Interviewer: The target is an ASCH domain-containing protein from Vagococcus, possibly just one domain of it: MTDVIDLWEDFRATSDKSLPLDFTLLQFGNTKEMANDLANLVMTGEKTATSSLVPFNDYRNRKVSEVGDCYLLMGGNKECLAFLQITKTETCSFASITPQFAKEEGDGTFERWLEIHQAYYGHQMTLLGESLQPETKLHCEWFNVIHDLRN

The starting binder is a nanobody: QVQLQESGGGLVQAGGSLRLSCAASGRLSLVNAIGWFRQAPGKEREFVAAVYRRNGTTYNADSVKGRFTISRDNAKNTVSLQMNSLKPEDTAVYYCAARLLRWRGGPPKYYWGQGTQVTVSS

Predicted structure:
């Protein structure tokens, strides 16, 4: 398999952008099939955002993305698909999520987004001994594909 | 599996110099930086210096800036720390560390050497 650090450095050397030295490995979803589906949405431009649950991030002492952070997007078979860069971050409440953000996260409709994230974030909140509330905070991140690695 | 072997520690007078070396072997393709941390008795492990893999960019902690120089020998897969103008407060166990690419949301991943003692006497 290709050395991913060499791919990053070669891209940085030819880019007209100021890019950080570091990047992080990224797979969306927790199954091979979901990872492939979500990565395809990124590669088609349909998925340009992602969210995470602030109370759960805090509980795990999990560092969240900052603007400028870069990722190597990998598919479900660990194939290298693209370099991404975070362009915007925002802390929002669960109740403030819009149909536009649901589309940007790749879920198509707000109703579909809500169905998925009530279940997902609801479960995470129960692990904390709490329940998901309208004011529960999310960390929202937007990104661009800055380099397509597919042939 | 990354293996790191430190050498070059010892006892030195204040104001003196010492050169630490770290030989790296194993699966280095995910290693994006190699560097040094140190831990004095009763204190937390602290960053000293690092060199990034391909472009050779170096970073030093403020406490050692201007005194310590990290360098990399790609032919030997070694990273060296030249320590000049040593002070008693530089006394510590010095650990070579290799930092790996991590998964988003996962913990930072490091491989560590066993450490080498540096003692600076007055």

Numbering runs sequentially along each chain, not by an antibody scheme. How does the binder sit?

Designer: All structures and binding effects here are computed, not measured. In the binder's CDR3, Leu101 rests against target Ile5, Phe23 and Leu25, while Trp103 covers a patch including Leu25, Leu26 and Met74. Binder Arg102 and Arg104 form backbone hydrogen bonds with the target strand at Leu25, and Arg104 also makes a salt bridge with Glu141.

The other contacts are largely polar. Binder Asn32, Tyr52 and Arg99 converge on target Asp22, and CDR2's Arg53 and Arg54 form salt bridges with target Asp3 and Asp10, respectively.

Interviewer: The first trial changes binder Ser29 to Ile and Arg54 to His. What happens?

Designer: Predicted affinity holds steady, so the start remains the running best. Ile29, in CDR1, settles against target Asp3, which serine only grazes. His54 gives up arginine's bonds to Asp10 and the Asp6 backbone, but hydrogen-bonds to Glu9 and touches Leu21. Gains and losses may cancel.

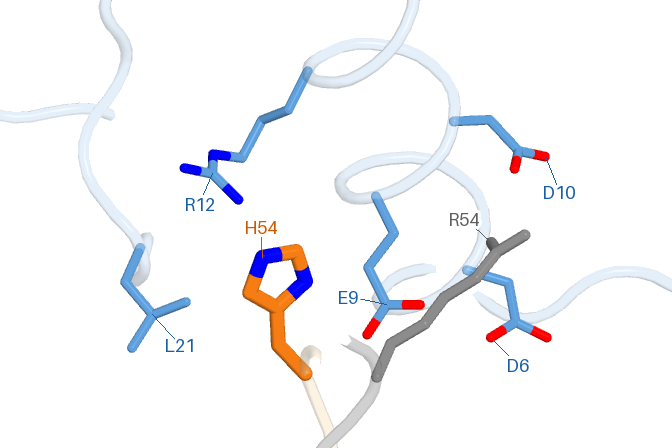
Arg54 to His near target Asp6, Glu9, Asp10 and Leu21, with the old side chain gray, the new one orange and target residues blue. These views use one predicted model apiece and draw its polar contacts as dashes; only those that persist from model to model count as bonds in the text.

Interviewer: What about Lys109 to Glu?

Designer: The predicted effect is neutral. Neither side chain at this CDR3 position keeps a lasting contact with the target, which probably explains why reversing the charge matters so little.

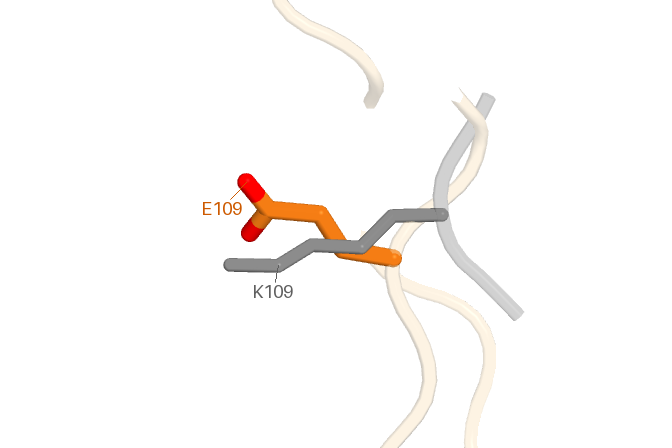
Lys109 to Glu, with no target residue near enough to draw.

Interviewer: And Gly105 to Gln?

Designer: The modelled interface improves, and this becomes the running best. Glycine hardly reaches target Arg62, whereas glutamine lies against it. Binder Arg102 also gains contacts with Lys63 and the Asn61 backbone, and Arg104 with Arg62, though Tyr59 leaves Leu21 and Trp103 leaves Leu26. An uncharged polar side chain plausibly helps seat CDR3 along this basic target loop.

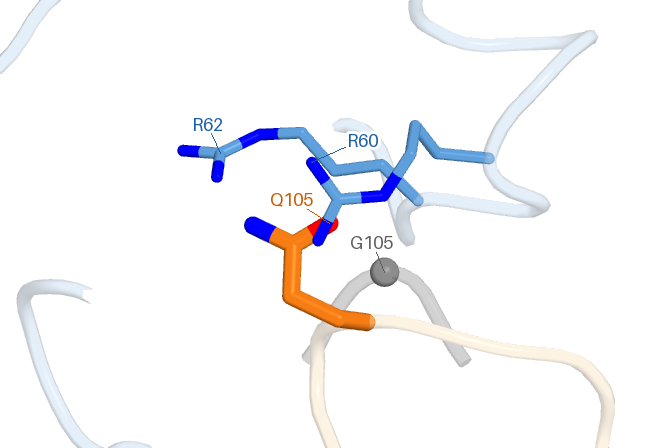
Gly105 to Gln beside target Arg60 and Arg62.

Interviewer: How do Leu101 to Gln and Pro107 to Gln fare together?

Designer: Predicted binding stays level with the running best. Gln101 keeps leucine's contacts and adds hydrogen bonds to target Asp22 and the Phe23 backbone. Gln107 adds one to Asn61, which proline simply leans on. However, binder Asn32 and Arg99 lose their bonds to Asp22, so polar contacts seem to be traded with little net gain.

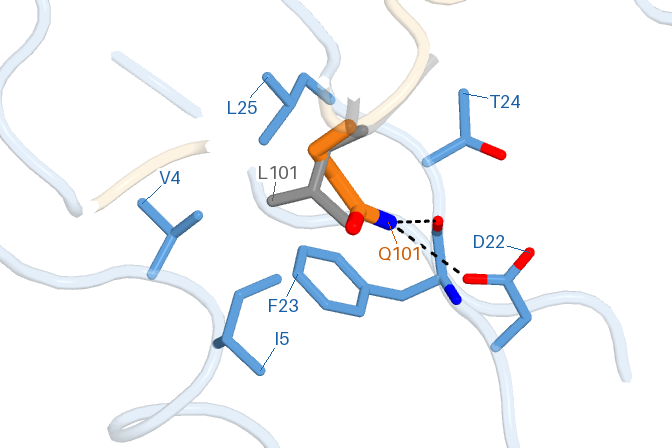
Leu101 to Gln among target Ile5, Asp22, Phe23 and Leu25.

Interviewer: What does Leu30 to Arg do?

Designer: It leaves predicted affinity about where it was. Leucine at this CDR1 position skims target Met1, Val4 and Ile5, and arginine makes similarly faint contact, extending toward Leu25 and Met74.

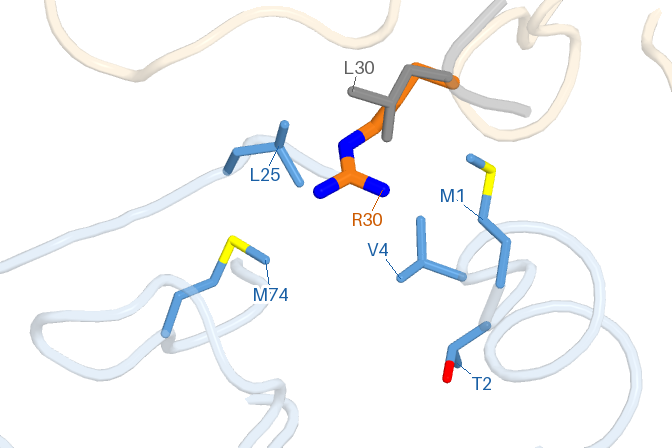
Leu30 to Arg near target Met1, Val4, Leu25 and Met74.

Interviewer: Suppose Arg102 to Lys comes with Gly106 to Ile?

Designer: Predicted affinity falls sharply, and the binder can no longer be placed reliably. In the running best, Arg102 bonds to the backbones of target Leu25 and Asn61 and lies along Lys63, while Gly106 makes backbone bonds with Arg60 and Asn61. Lysine lacks arginine's broad hydrogen-bonding tip, and isoleucine restricts the backbone more than glycine does. Either could be responsible.

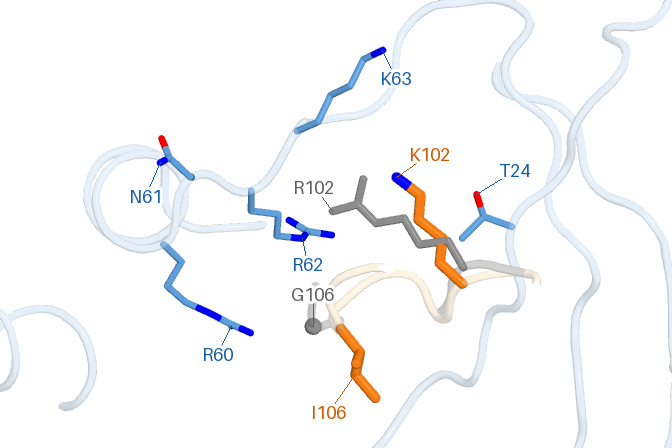
Arg102 to Lys and Gly106 to Ile beside target Thr24 and the loop around Asn61.

Interviewer: And Gly106 to Trp alone?

Designer: The predicted effect is negligible. The backbone bonds to target Arg60 and Asn61 disappear, tryptophan only brushes Asn61, and binder Gln105 slips off Arg62. The contacts don't explain this tolerance, but glycine appears dispensable here.

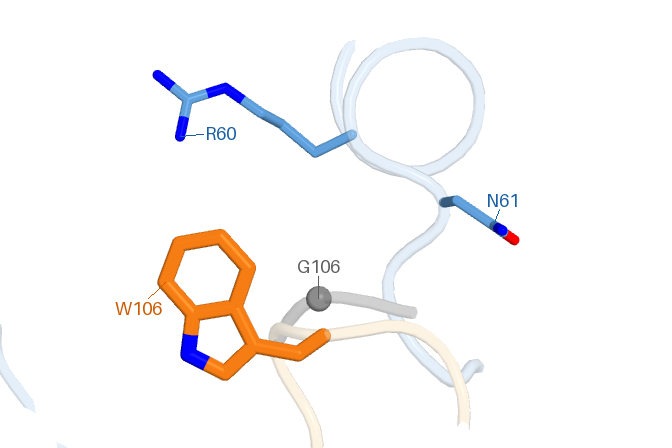
Gly106 to Trp beside target Arg60 and Asn61.

Interviewer: What comes of Arg104 to Ser?

Designer: The design is an equally good predicted binder. Serine loses the salt bridge to target Glu141, the hydrogen bond to Ser65 and the contact with Tyr71, among others. It retains the backbone pairing with Leu25 and Lys63 and still touches Leu26. The backbone may matter most here, or removing a positive charge beside target Arg62 may offset the losses.

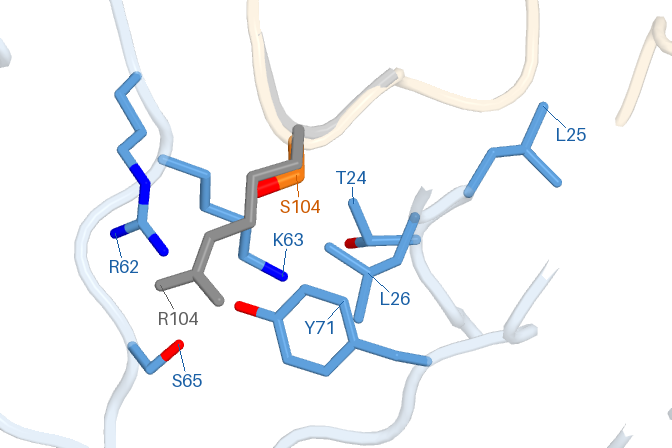
Arg104 to Ser among target Leu25, Leu26, Arg62, Lys63, Ser65 and Tyr71.

Interviewer: How about Leu30 to Ser with Arg102 to Ile?

Designer: The modelled interface deteriorates severely, leaving no dependable placement from which to read new contacts. Leu30 has only glancing contacts to lose, whereas Arg102 links target Leu25 with Asn61 and Lys63. Both pairs that replace Arg102 fare badly, while other substitutions at 30 and 106 are tolerated. That casts suspicion on losing the arginine, though neither trial isolates it.

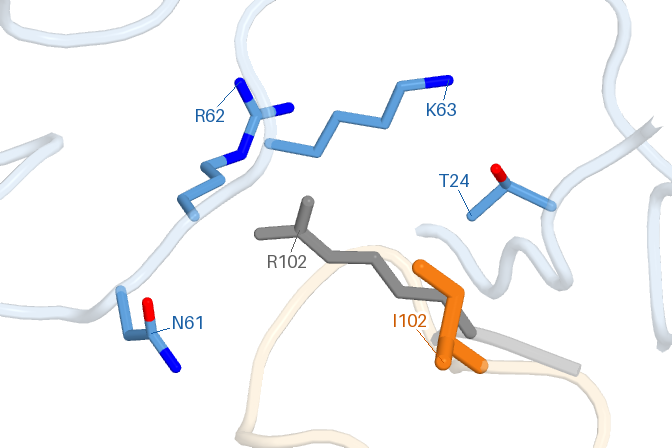
Arg102 to Ile near target Thr24, Asn61, Arg62 and Lys63.

Interviewer: What follows from Arg99 to His?

Designer: This substitution is predicted to impair binding. Arg99, in CDR3, forms a salt bridge with target Asp22, while histidine makes no persistent contact. Being shorter and mostly uncharged, it is probably a poor partner for that carboxylate.

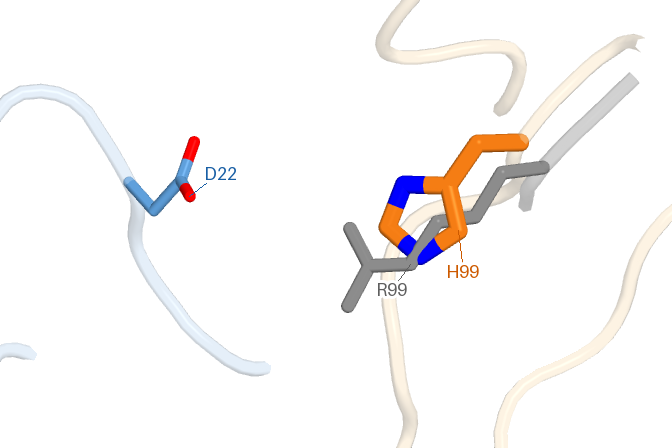
Arg99 to His near target Asp22.

Interviewer: And Arg54 to Gly?

Designer: Predicted affinity rises, giving a new running best that also carries Gln105. Going into this trial, Arg54 no longer has its starting bonds to target Asp6 and Asp10 and merely rests on Glu9. Glycine scarcely reaches even that, so contacts don't explain the gain. Perhaps a more flexible CDR2 settles more easily against the helix.

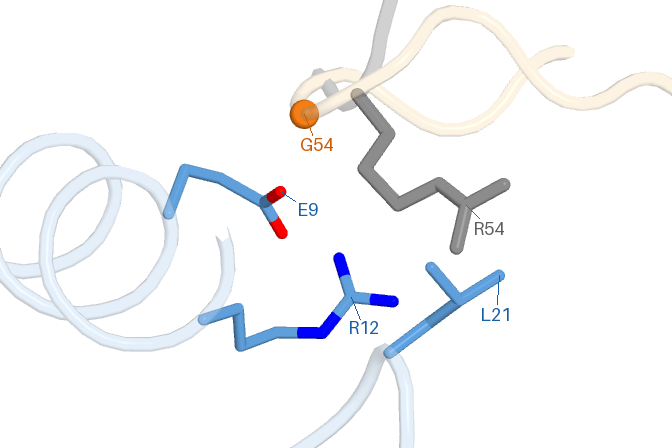
Arg54 to Gly near target Glu9, Arg12 and Leu21.

Interviewer: What is the result of Ser29 to Thr?

Designer: The modelled interface is no better or worse. Serine grazes target Asp3 and Ile5, and threonine brushes more of the N-terminus, from Met1 to Ile5, without taking hold.

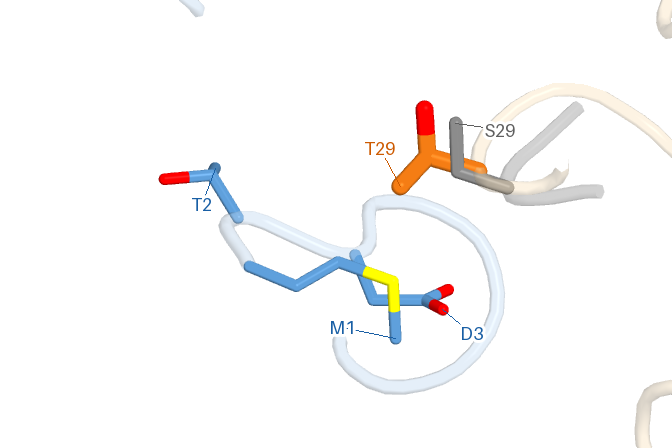
Ser29 to Thr beside target Met1, Thr2 and Asp3.

Interviewer: And Leu101 to Glu?

Designer: The predicted effect is strongly negative. Glutamate still touches target Ile5, Phe23 and Leu25, but brings a negative charge into that hydrophobic patch, close to Asp22. Despite new CDR1 contacts, binder Asn32 loses its bond to Asp22, Arg53 a salt bridge it has been making with Asp6, and Pro107 its contact with Asn61. Since similarly sized glutamine is tolerated in an earlier pair, charge is the likely cause.

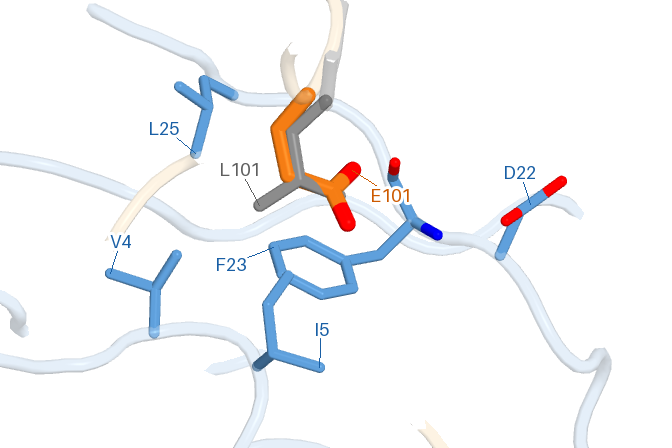
Leu101 to Glu among target Ile5, Asp22, Phe23 and Leu25.

Interviewer: What about Leu101 to Ile?

Designer: Predicted affinity is essentially unchanged. Isoleucine meets the same target residues as leucine, and binder Asn32 gains contact with Ile5. The patch seems to accept either hydrophobic shape.

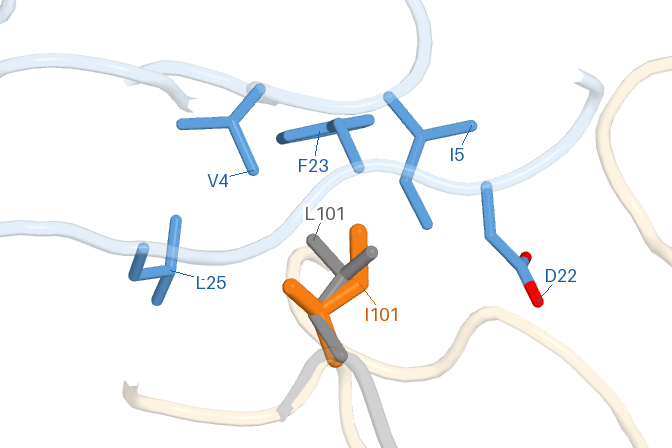
Leu101 to Ile among target Ile5, Asp22, Phe23 and Leu25.

Interviewer: How does Pro107 to His fare?

Designer: It is a comparable predicted binder, so proline stays. Histidine keeps the contact with target Asn61 and adds a hydrogen bond. Elsewhere, binder Asn32 reaches Ile5 while Arg53 loses Asp6, so the changes may balance.

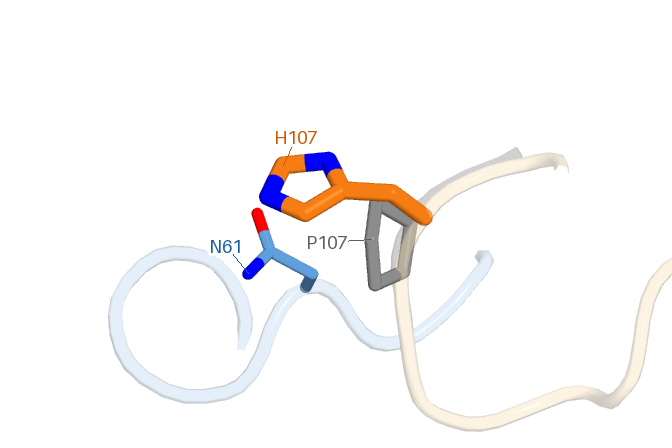
Pro107 to His beside target Asn61.

Interviewer: And Asn55 to His with Pro107 to Glu?

Designer: The pair is predicted to improve binding and becomes the running best. In CDR2, Asn55 only skims the target, but His55 lies against Leu21 and hydrogen-bonds to Asp22. Glu107 replaces proline's contact with a hydrogen bond to Asn61, and its charge may suit that basic loop. Binder Trp103 regains Leu26, while Asn32 loses Asp22, Tyr52 loses Leu21 and Arg53 loses Asp6. Glutamine and histidine at 107 also bond to Asn61 without a net gain, so that bond alone seems insufficient, but neither substitution can be credited separately.

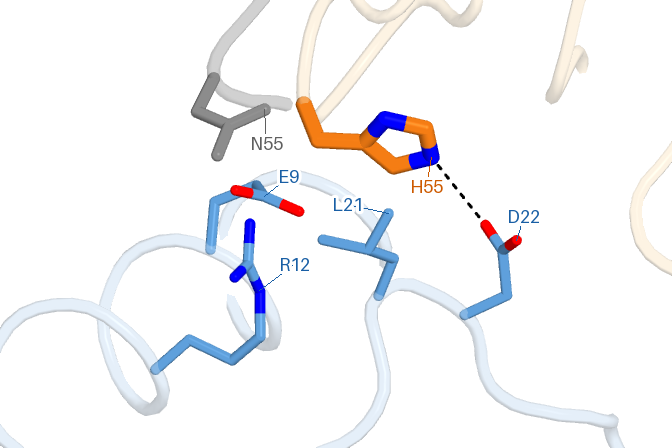
Asn55 to His near target Glu9, Arg12, Leu21 and Asp22.

Interviewer: Which design is best overall?

Designer: The one carrying Arg54 to Gly, Asn55 to His, Gly105 to Gln and Pro107 to Glu. It is a far better predicted binder than the start, although confidence in its modelled interface is only moderate. Its sequence is: QVQLQESGGGLVQAGGSLRLSCAASGRLSLVNAIGWFRQAPGKEREFVAAVYRGHGTTYNADSVKGRFTISRDNAKNTVSLQMNSLKPEDTAVYYCAARLLRWRQGEPKYYWGQGTQVTVSS

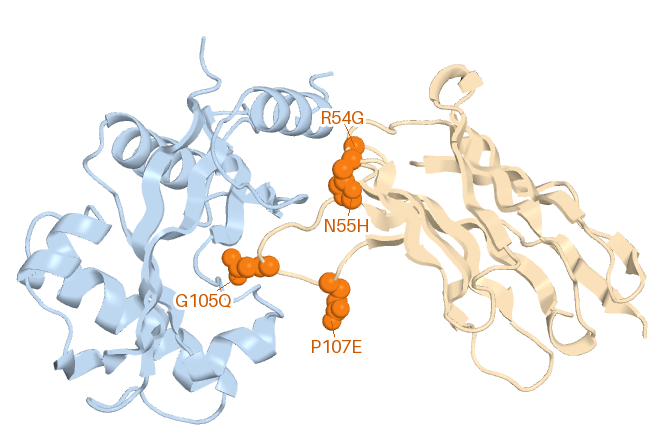
The whole final complex, with the target pale blue, the binder pale orange and side chains that differ from the start as orange spheres.

Interviewer: So what does this target want from a binder?

Designer: The predictions favor a CDR3 whose backbone pairs with the target strand at Leu25 and follows the loop from Arg60 to Lys63. They favor an uncharged residue at binder position 101, such as leucine or isoleucine, arginine at 99 and probably 102, and glutamine at 105. Trp103 covers hydrophobic surface and Arg53 pairs with target Asp3, though neither is tested by substitution. In CDR2, glycine is preferred at 54, and His55, against target Leu21 and Asp22, is favored together with Glu107.

Binder positions 29, 30, 104, 106 and 109 each tolerate some change without predicted gain. The things to avoid are a negative charge at 101, histidine at 99 and, on less direct evidence, replacing Arg102.